Nanobody mutations against a MIP18 family-like protein

The target is a MIP18 family-like domain-containing protein from Spirochaetota: MASNYTEQELLDMLRTVEDPELGYSIVDLGLVYRAEQQGEWIEVDFTLTSPGCPIGEQIRTDIVLTLREKTGRNTIKASIVWDPMWTPDRASDEVRLDLGYPIW

The starting nanobody, numbered sequentially along its chain: ELQLVESGGGLVQAGGSLTVSCAASGFTSRVKYMGWSRQAPGKERELVAGILVTGYIYYADTVKGRFTISRDNAKNTLYLQMNSLKPEDTAMYYCARTESGGRRFSGGQYYWGQGTQVTVSG

Co-folded model of the target and the binder:
Amino acid sequence: MASNYTEQELLDMLRTVEDPELGYSIVDLGLVYRAEQQGEWIEVDFTLTSPGCPIGEQIRTDIVLTLREKTGRNTIKASIVWDPMWTPDRASDEVRLDLGYPIW
Amino acid sequence: ELQLVESGGGLVQAGGSLTVSCAASGFTSRVKYMGWSRQAPGKERELVAGILVTGYIYYADTVKGRFTISRDNAKNTLYLQMNSLKPEDTAMYYCARTESGGRRFSGGQYYWGQGTQVTVSG
């Protein structure tokens, strides 16, 4: 088993996790604020497009299951964070345009 | 086939208020985004306000605090309440909508209405 994943490797694994209402990858939406390995643990800080959205626990579960499957580890911690608050500026150019948000 | 029809435009004096609405009919997909843009003569089209299916709402800086976007899902209608109107708000106002299945800006399922004219006189 690999002992260290880079942040980019973890983000690539998480790219298949989607916001179920918007249907875009949480990575392409810019919802993943931190993904890193700390010893045996893999830790992910992520956010939602709106506070009080009921899908936060679904996304957290999808992150954990996805990383367990792709790494073979059970030591995954995913936490919802709110600072800084998400804005569409964090999303990829393609997602911003698809959502009607100007890319400048 | 989805159709968007704006209404409620008109002539209003500066400082006044107006509500424009956008009725959607014939749609077949789950909505992702609904919003308003505007275009004044000789100017580029600009974003006014938008709402994501997740409830996130955003406004252009030029209208923030004066305009309110809202929706009525039962009537499939989008609204823009415009208060404290200025002559600079004079424009054709367009409703826009993105639905599931369209994720690319060049080939997406992005729909526009024909627009409704808002004219603000000083």

All structures and binding outcomes here are computed, and none has been measured.

Problem: In round 1, what does L52V in CDR2 do to the starting design?

Solution: Predicted binding is reduced, so the start remains the current lead. Valine is shorter than leucine, but neither design is placed reliably on the target, so no contact explains the loss.

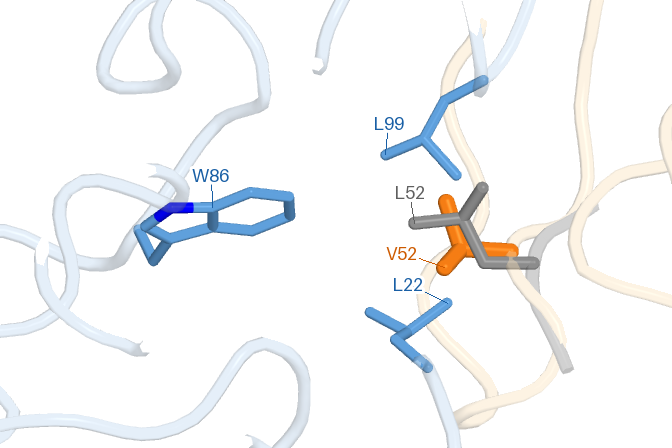
L52V near target L22, W86 and L99, with the old side chain gray, the new one orange and target residues blue. In every panel, a dashed line is a polar contact in that particular model; only those that persist from model to model count as bonds in the text.

Problem: How does K32F in CDR1 fare in round 2?

Solution: It scores below the start and is dropped. An aromatic ring replaces a flexible positive side chain, with the binding geometry still unresolved.

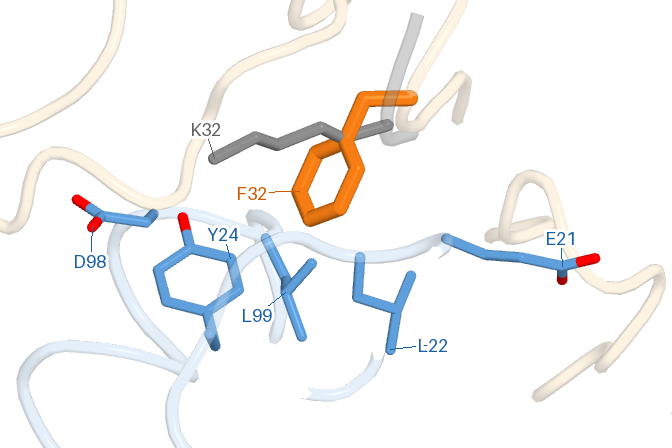
K32F near target L22, Y24 and D98.

Problem: Round 3 changes all three CDRs with V31I + T54V + T98V. What follows?

Solution: The variant ranks lower and is discarded. Both threonines trade a hydroxyl for a methyl, but with no dependable structure and several mutations at once, the cause is unknown.

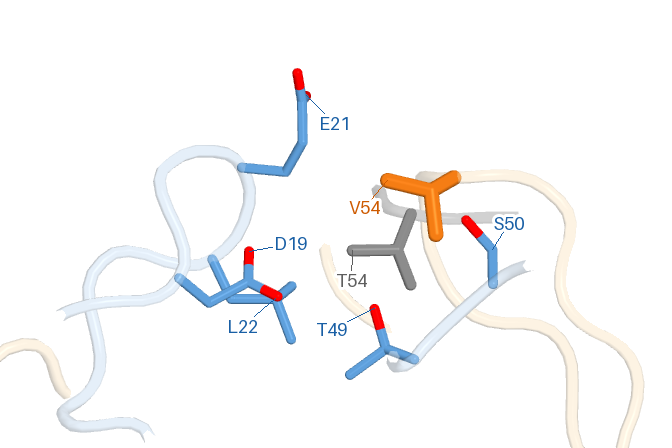
T54V near target E21, L22 and T49.

Problem: What comes of G108A in CDR3 in round 4?

Solution: Predicted binding is improved, and this becomes the current lead. The nanobody now takes a well-defined position, with A108 against target D98. The added methyl may supply contact surface while making the loop less flexible than glycine leaves it.

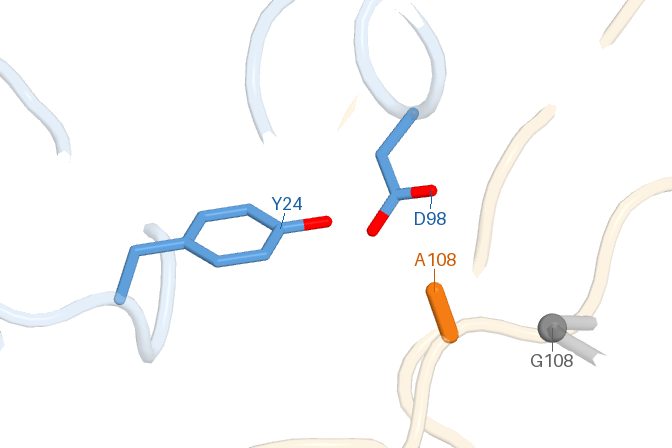
G108A near target Y24 and D98, with the old binder laid onto the new pose.

Problem: With A108 in place, how does Y58A in CDR2 do in round 5?

Solution: It scores far below the current lead, so Y58 stays. The tyrosine lies against target P88 and Y101 and hydrogen-bonds to the backbone of target L99. Alanine has neither ring nor hydroxyl, which probably explains why the placement becomes uncertain again.

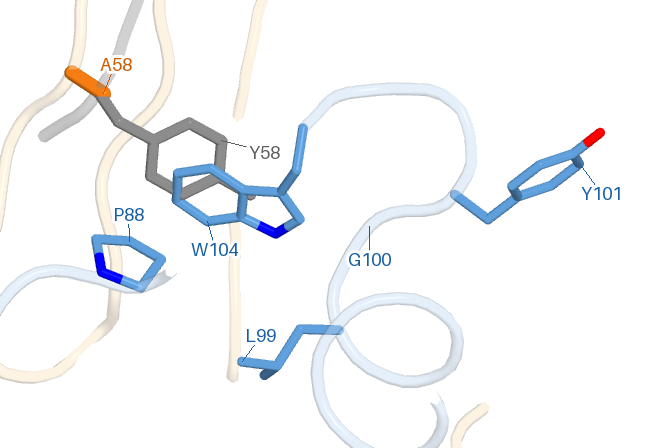
Y58A near target P88, L99 and Y101.

Problem: Round 6 combines V53L + T98V + G101T across CDR2 and CDR3. Where does it rank?

Solution: It ranks far lower and is set aside. In the current lead, V53 touches target E21 and L22, while T98 contacts target D98 and hydrogen-bonds to its backbone. The variant has no reliable placement. Crowding by leucine or loss of the threonine hydroxyl could be responsible, but neither is tested alone.

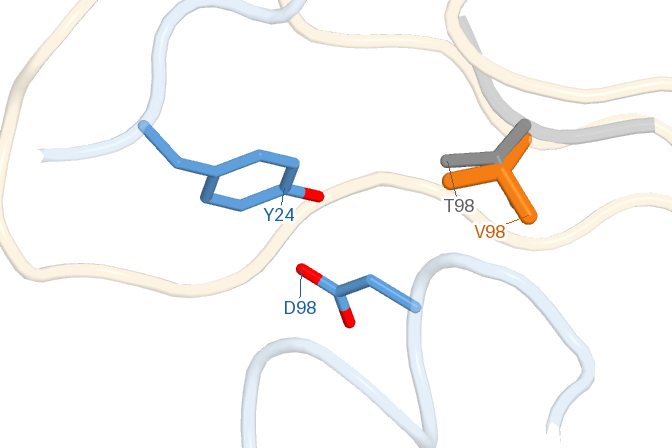
T98V near target Y24 and D98, with the variant laid onto the earlier design's pose.

Problem: What does Y110K in CDR3 change in round 7?

Solution: The nanobody is predicted to bind more tightly, and K110 is carried forward. Y110 makes no consistent target contact, whereas lysine reaches target D98 and forms a salt bridge. Pairing with that negative charge plausibly accounts for the gain.

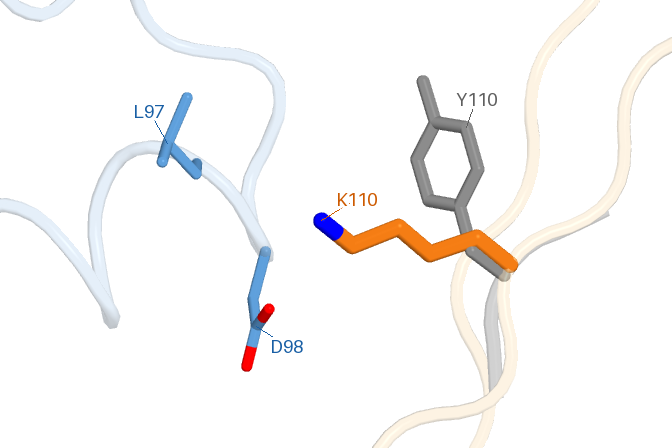
Y110K near target L97 and D98.

Problem: How does T54D + Y58F + K110V, in CDR2 and CDR3, fare in round 8?

Solution: Predicted binding is greatly reduced, and none of these is kept. T54 sits against target E21 and L22 and hydrogen-bonds to target T49, so aspartate there may be repelled by the glutamate. Phenylalanine lacks the hydroxyl for Y58's bond to target L99, and valine cannot form K110's salt bridge. Any of these could explain why the complex is now poorly defined.

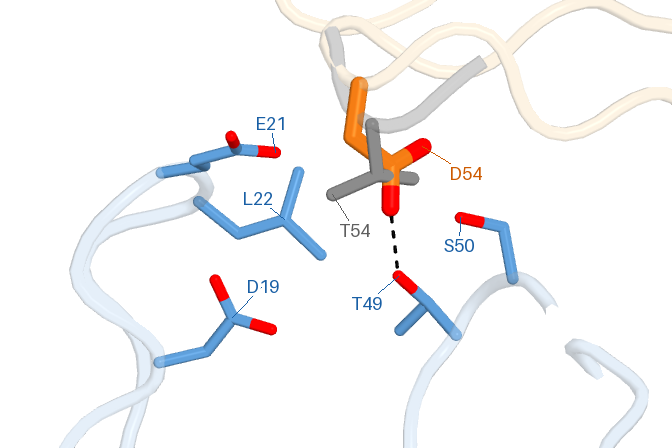
T54D near target D19, E21 and T49.

Problem: What does G101T in CDR3 do alone in round 9?

Solution: Predicted binding is essentially unchanged, and the current lead keeps its glycine. Neither residue touches the target consistently. This suggests that V53L, T98V or both drive the loss in round 6, although that design lacks K110.

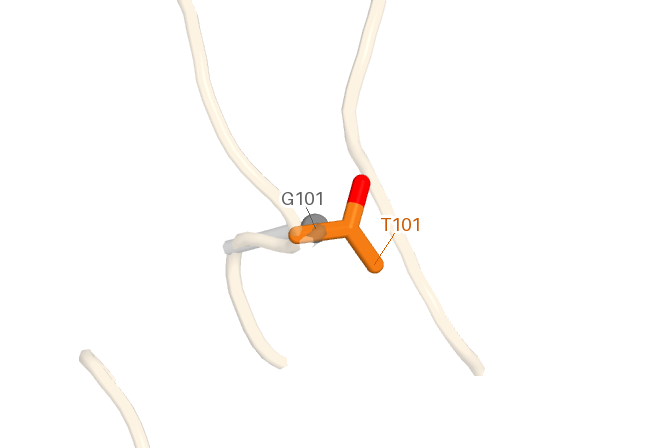
G101T, with no target residue close enough to be drawn.

Problem: Round 10 tries L52Y in CDR2. What is the result?

Solution: The variant scores far below the current lead, and L52 stays. Leucine nestles against target W86 and L99, while the tyrosine variant cannot be placed with confidence. A larger, rigid ring with a polar tip may not fit this hydrophobic spot.

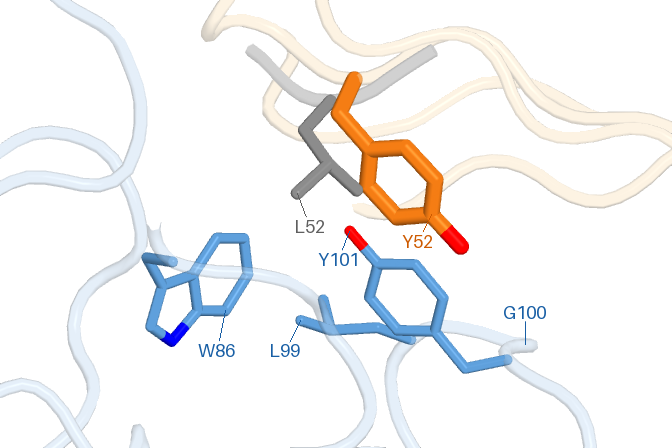
L52Y near target W86, L99 and Y101.

Problem: Where does K32I + V53T + K110Y, spanning all three CDRs, rank in round 11?

Solution: It ranks lower and is dropped. I32 keeps K32's contact with target Y24 but loses its hydrogen bond to the backbone of target L22. The more polar T53 only grazes target E21 and L22, where valine sits closely. Y110 touches target L97 and D98 and hydrogen-bonds to the latter, but the salt bridge is gone. These losses seem to outweigh the new contacts, in unknown shares.

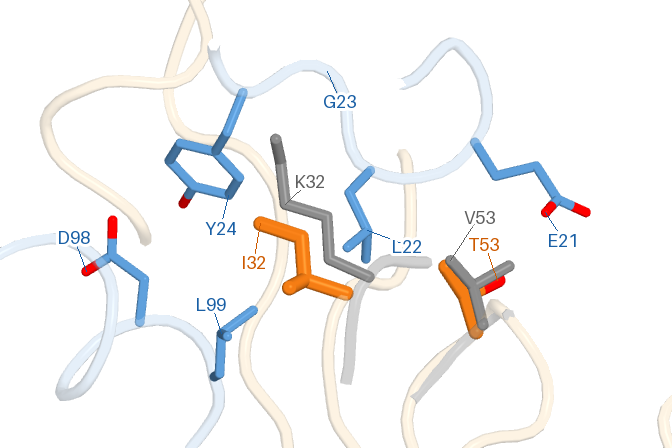
K32I + V53T near target E21, L22 and Y24.

Problem: What is the effect of Y56S in CDR2 in round 12?

Solution: The nanobody is predicted to bind far more weakly, so Y56 remains. Its ring rests on target W86 and P88, both natural partners for an aromatic face. Serine offers a hydroxyl but little surface, which probably explains the loss of a defined binding position.

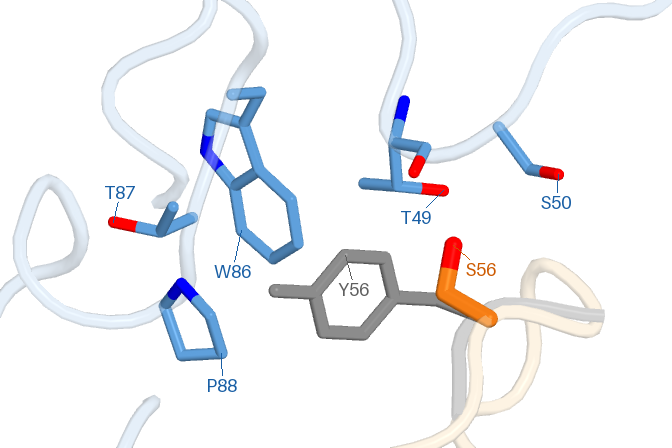
Y56S near target W86 and P88, with the variant laid onto the earlier design's pose.

Problem: Round 13 brings K32R + L52V + Y58R to CDR1 and CDR2. How does it score?

Solution: It scores far below the current lead and is discarded. The mutations alter K32 beside target L22 and Y24, L52 beside target W86 and L99, and Y58 beside target L99 and Y101. Shortening leucine and swapping a ring for a charge may spoil hydrophobic contact, but no trustworthy structure emerges to show it.

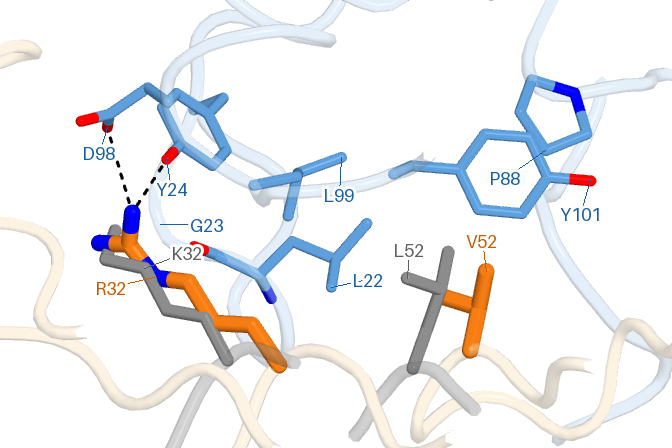
K32R + L52V near target L22, Y24 and L99.

Problem: What happens in round 14 with Y33A + T54V + Y56G, also in CDR1 and CDR2?

Solution: Predicted binding is sharply reduced, and the current lead stands. The variant gives up Y33's ring against target L99 and G100, T54's hydroxyl near target T49, and Y56's ring against target W86 and P88. Its placement is uncertain. Given round 12, losing Y56 probably contributes.

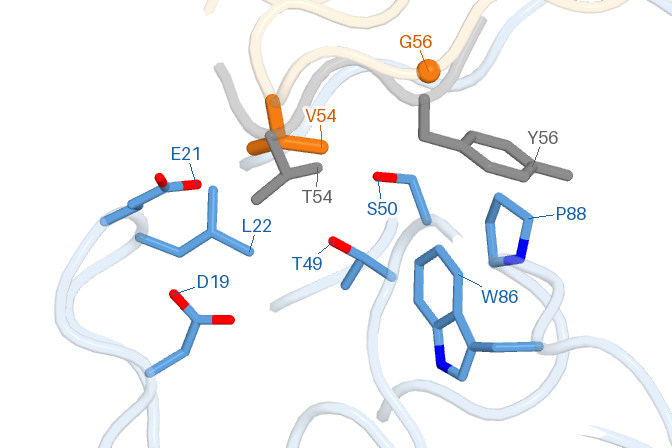
T54V + Y56G near target T49, W86 and P88.

Problem: How does Y56L in CDR2 compare in round 15?

Solution: It ranks far lower and is not kept. Leucine is hydrophobic, yet the nanobody no longer settles into a clear position. With serine and glycine variants also ranking poorly, target W86 and P88 appear to favor a broad, flat ring.

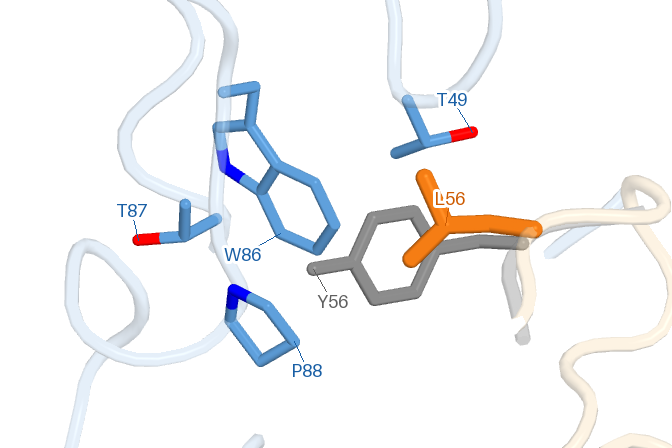
Y56L near target W86, T87 and P88.

Problem: What does Y33R in CDR1 do in round 16?

Solution: It ranks higher and becomes the current lead. Arginine keeps tyrosine's contacts with target L99 and G100, reaches target W104 and hydrogen-bonds to the backbone of target L99.

The nanobody also shifts. K32 gains a hydrogen bond to target Y24 and a salt bridge to target D98, and framework L47 meets target I103. Meanwhile, Y58 loses its bond to target L99 and T98 leaves target D98. The gain may therefore reflect the whole rearrangement.

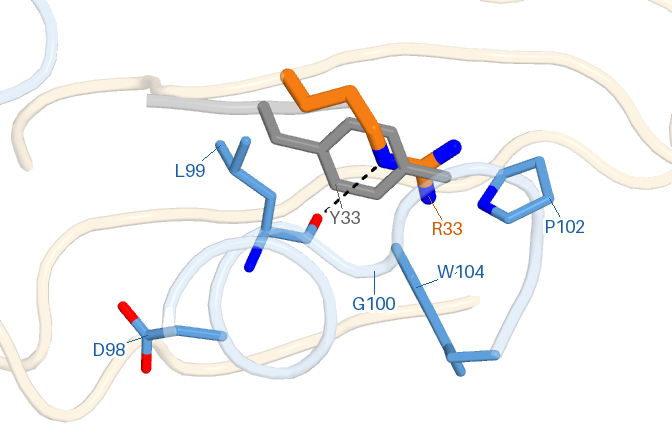
Y33R near target L99, G100 and W104.

Problem: Round 17 changes the same position with R33L. What follows?

Solution: Predicted binding is reduced, so the current lead keeps R33. Leucine touches target Y101 and I103 in place of arginine's partners, and its side chain cannot hydrogen-bond. K32 picks up target L99 but loses its packing against target Y24 and its salt bridge, while L47 parts from target P102. The cost may be spread across these sites.

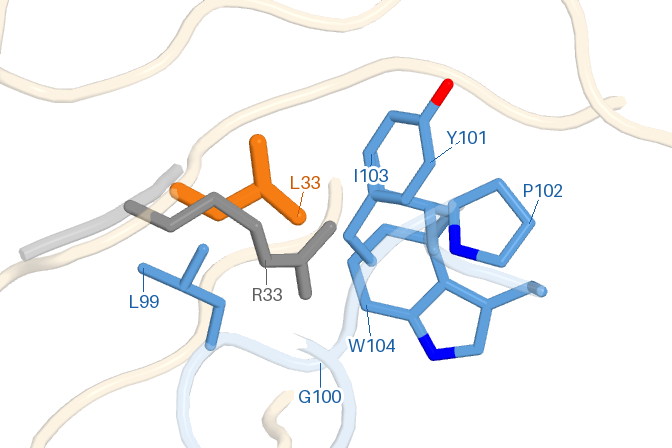
R33L near target L99, Y101 and I103.

Problem: How does K32L + R33L + G107R, in CDR1 and CDR3, fare in round 18?

Solution: It scores above the current lead and replaces it. L32 gives up lysine's polar bonds but lies against target L22, Y24 and L99. L33 loses arginine's hydrogen bond and contacts target L99 and Y101, and binder R30 gains a hydrogen bond to the backbone of target E21. R107, like the glycine before it, only brushes target D98.

Since R33L alone ranks lower, its effect seems to depend on context. The neighboring leucines may cover the hydrophobic surface together, though a contribution from R107 cannot be excluded.

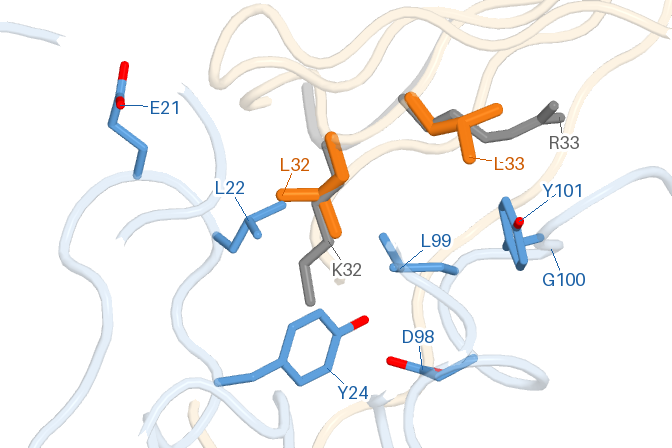
K32L + R33L near target L22, Y24, L99 and Y101.

Problem: What comes of A108D in CDR3 in round 19?

Solution: The variant is predicted to bind more weakly, and A108 stays. Both residues touch target D98 and hydrogen-bond to it through their own backbone. Aspartate adds a hydrogen bond to target Y24 but puts a negative charge beside target D98. L32 also loses target Y24, and binder R104 loses its salt bridge to target E18. Repulsion and these losses probably outweigh the new bond.

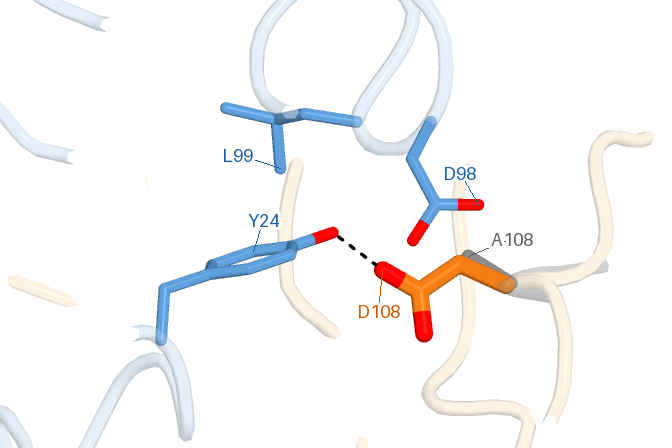
A108D near target Y24, D98 and L99.

The best design overall comes from round 18. It carries K32L + Y33L + G107R + G108A + Y110K, has a confidently modelled interface and is predicted to bind far more tightly than the start.

Its sequence: ELQLVESGGGLVQAGGSLTVSCAASGFTSRVLLMGWSRQAPGKERELVAGILVTGYIYYADTVKGRFTISRDNAKNTLYLQMNSLKPEDTAMYYCARTESGGRRFSRAQKYWGQGTQVTVSG

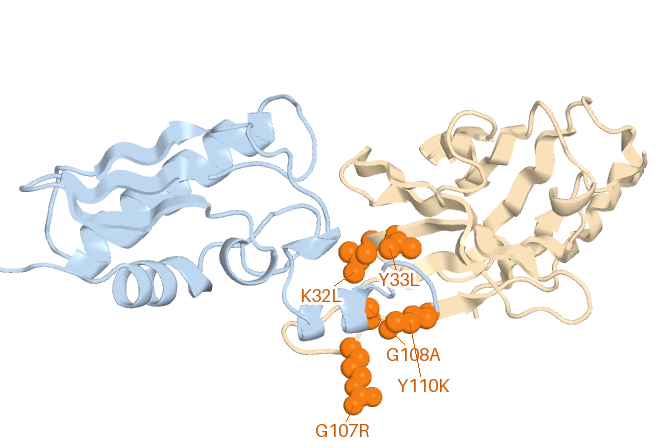
The whole final complex, with the target pale blue, the binder pale orange and side chains that differ from the start as orange spheres.

The predictions favor keeping CDR2 intact: leucine at 52 against target W86 and L99, valine at 53 against target E21 and L22, and threonine at 54 bonding to target T49. They also favor tyrosines at 56, over target W86 and P88, and at 58, beside target Y101 and P102. The evidence is firmest for binder positions 52, 56 and 58, each mutated alone.

In CDR1, they favor leucines at 32 and 33 around target L99, tested together only with R107. When lysine occupies 32, arginine is preferred at 33. In CDR3, they favor alanine at 108 and lysine at 110 near target D98. In the final model, K110 bonds to that residue's backbone and touches target W104, while framework S37, L47 and W112 cover target P102 to W104.

The predictions argue against removing the rings at binder positions 56 and 58, replacing L52 with valine or tyrosine, introducing leucine at 33 by itself, and placing a negative charge beside target D98.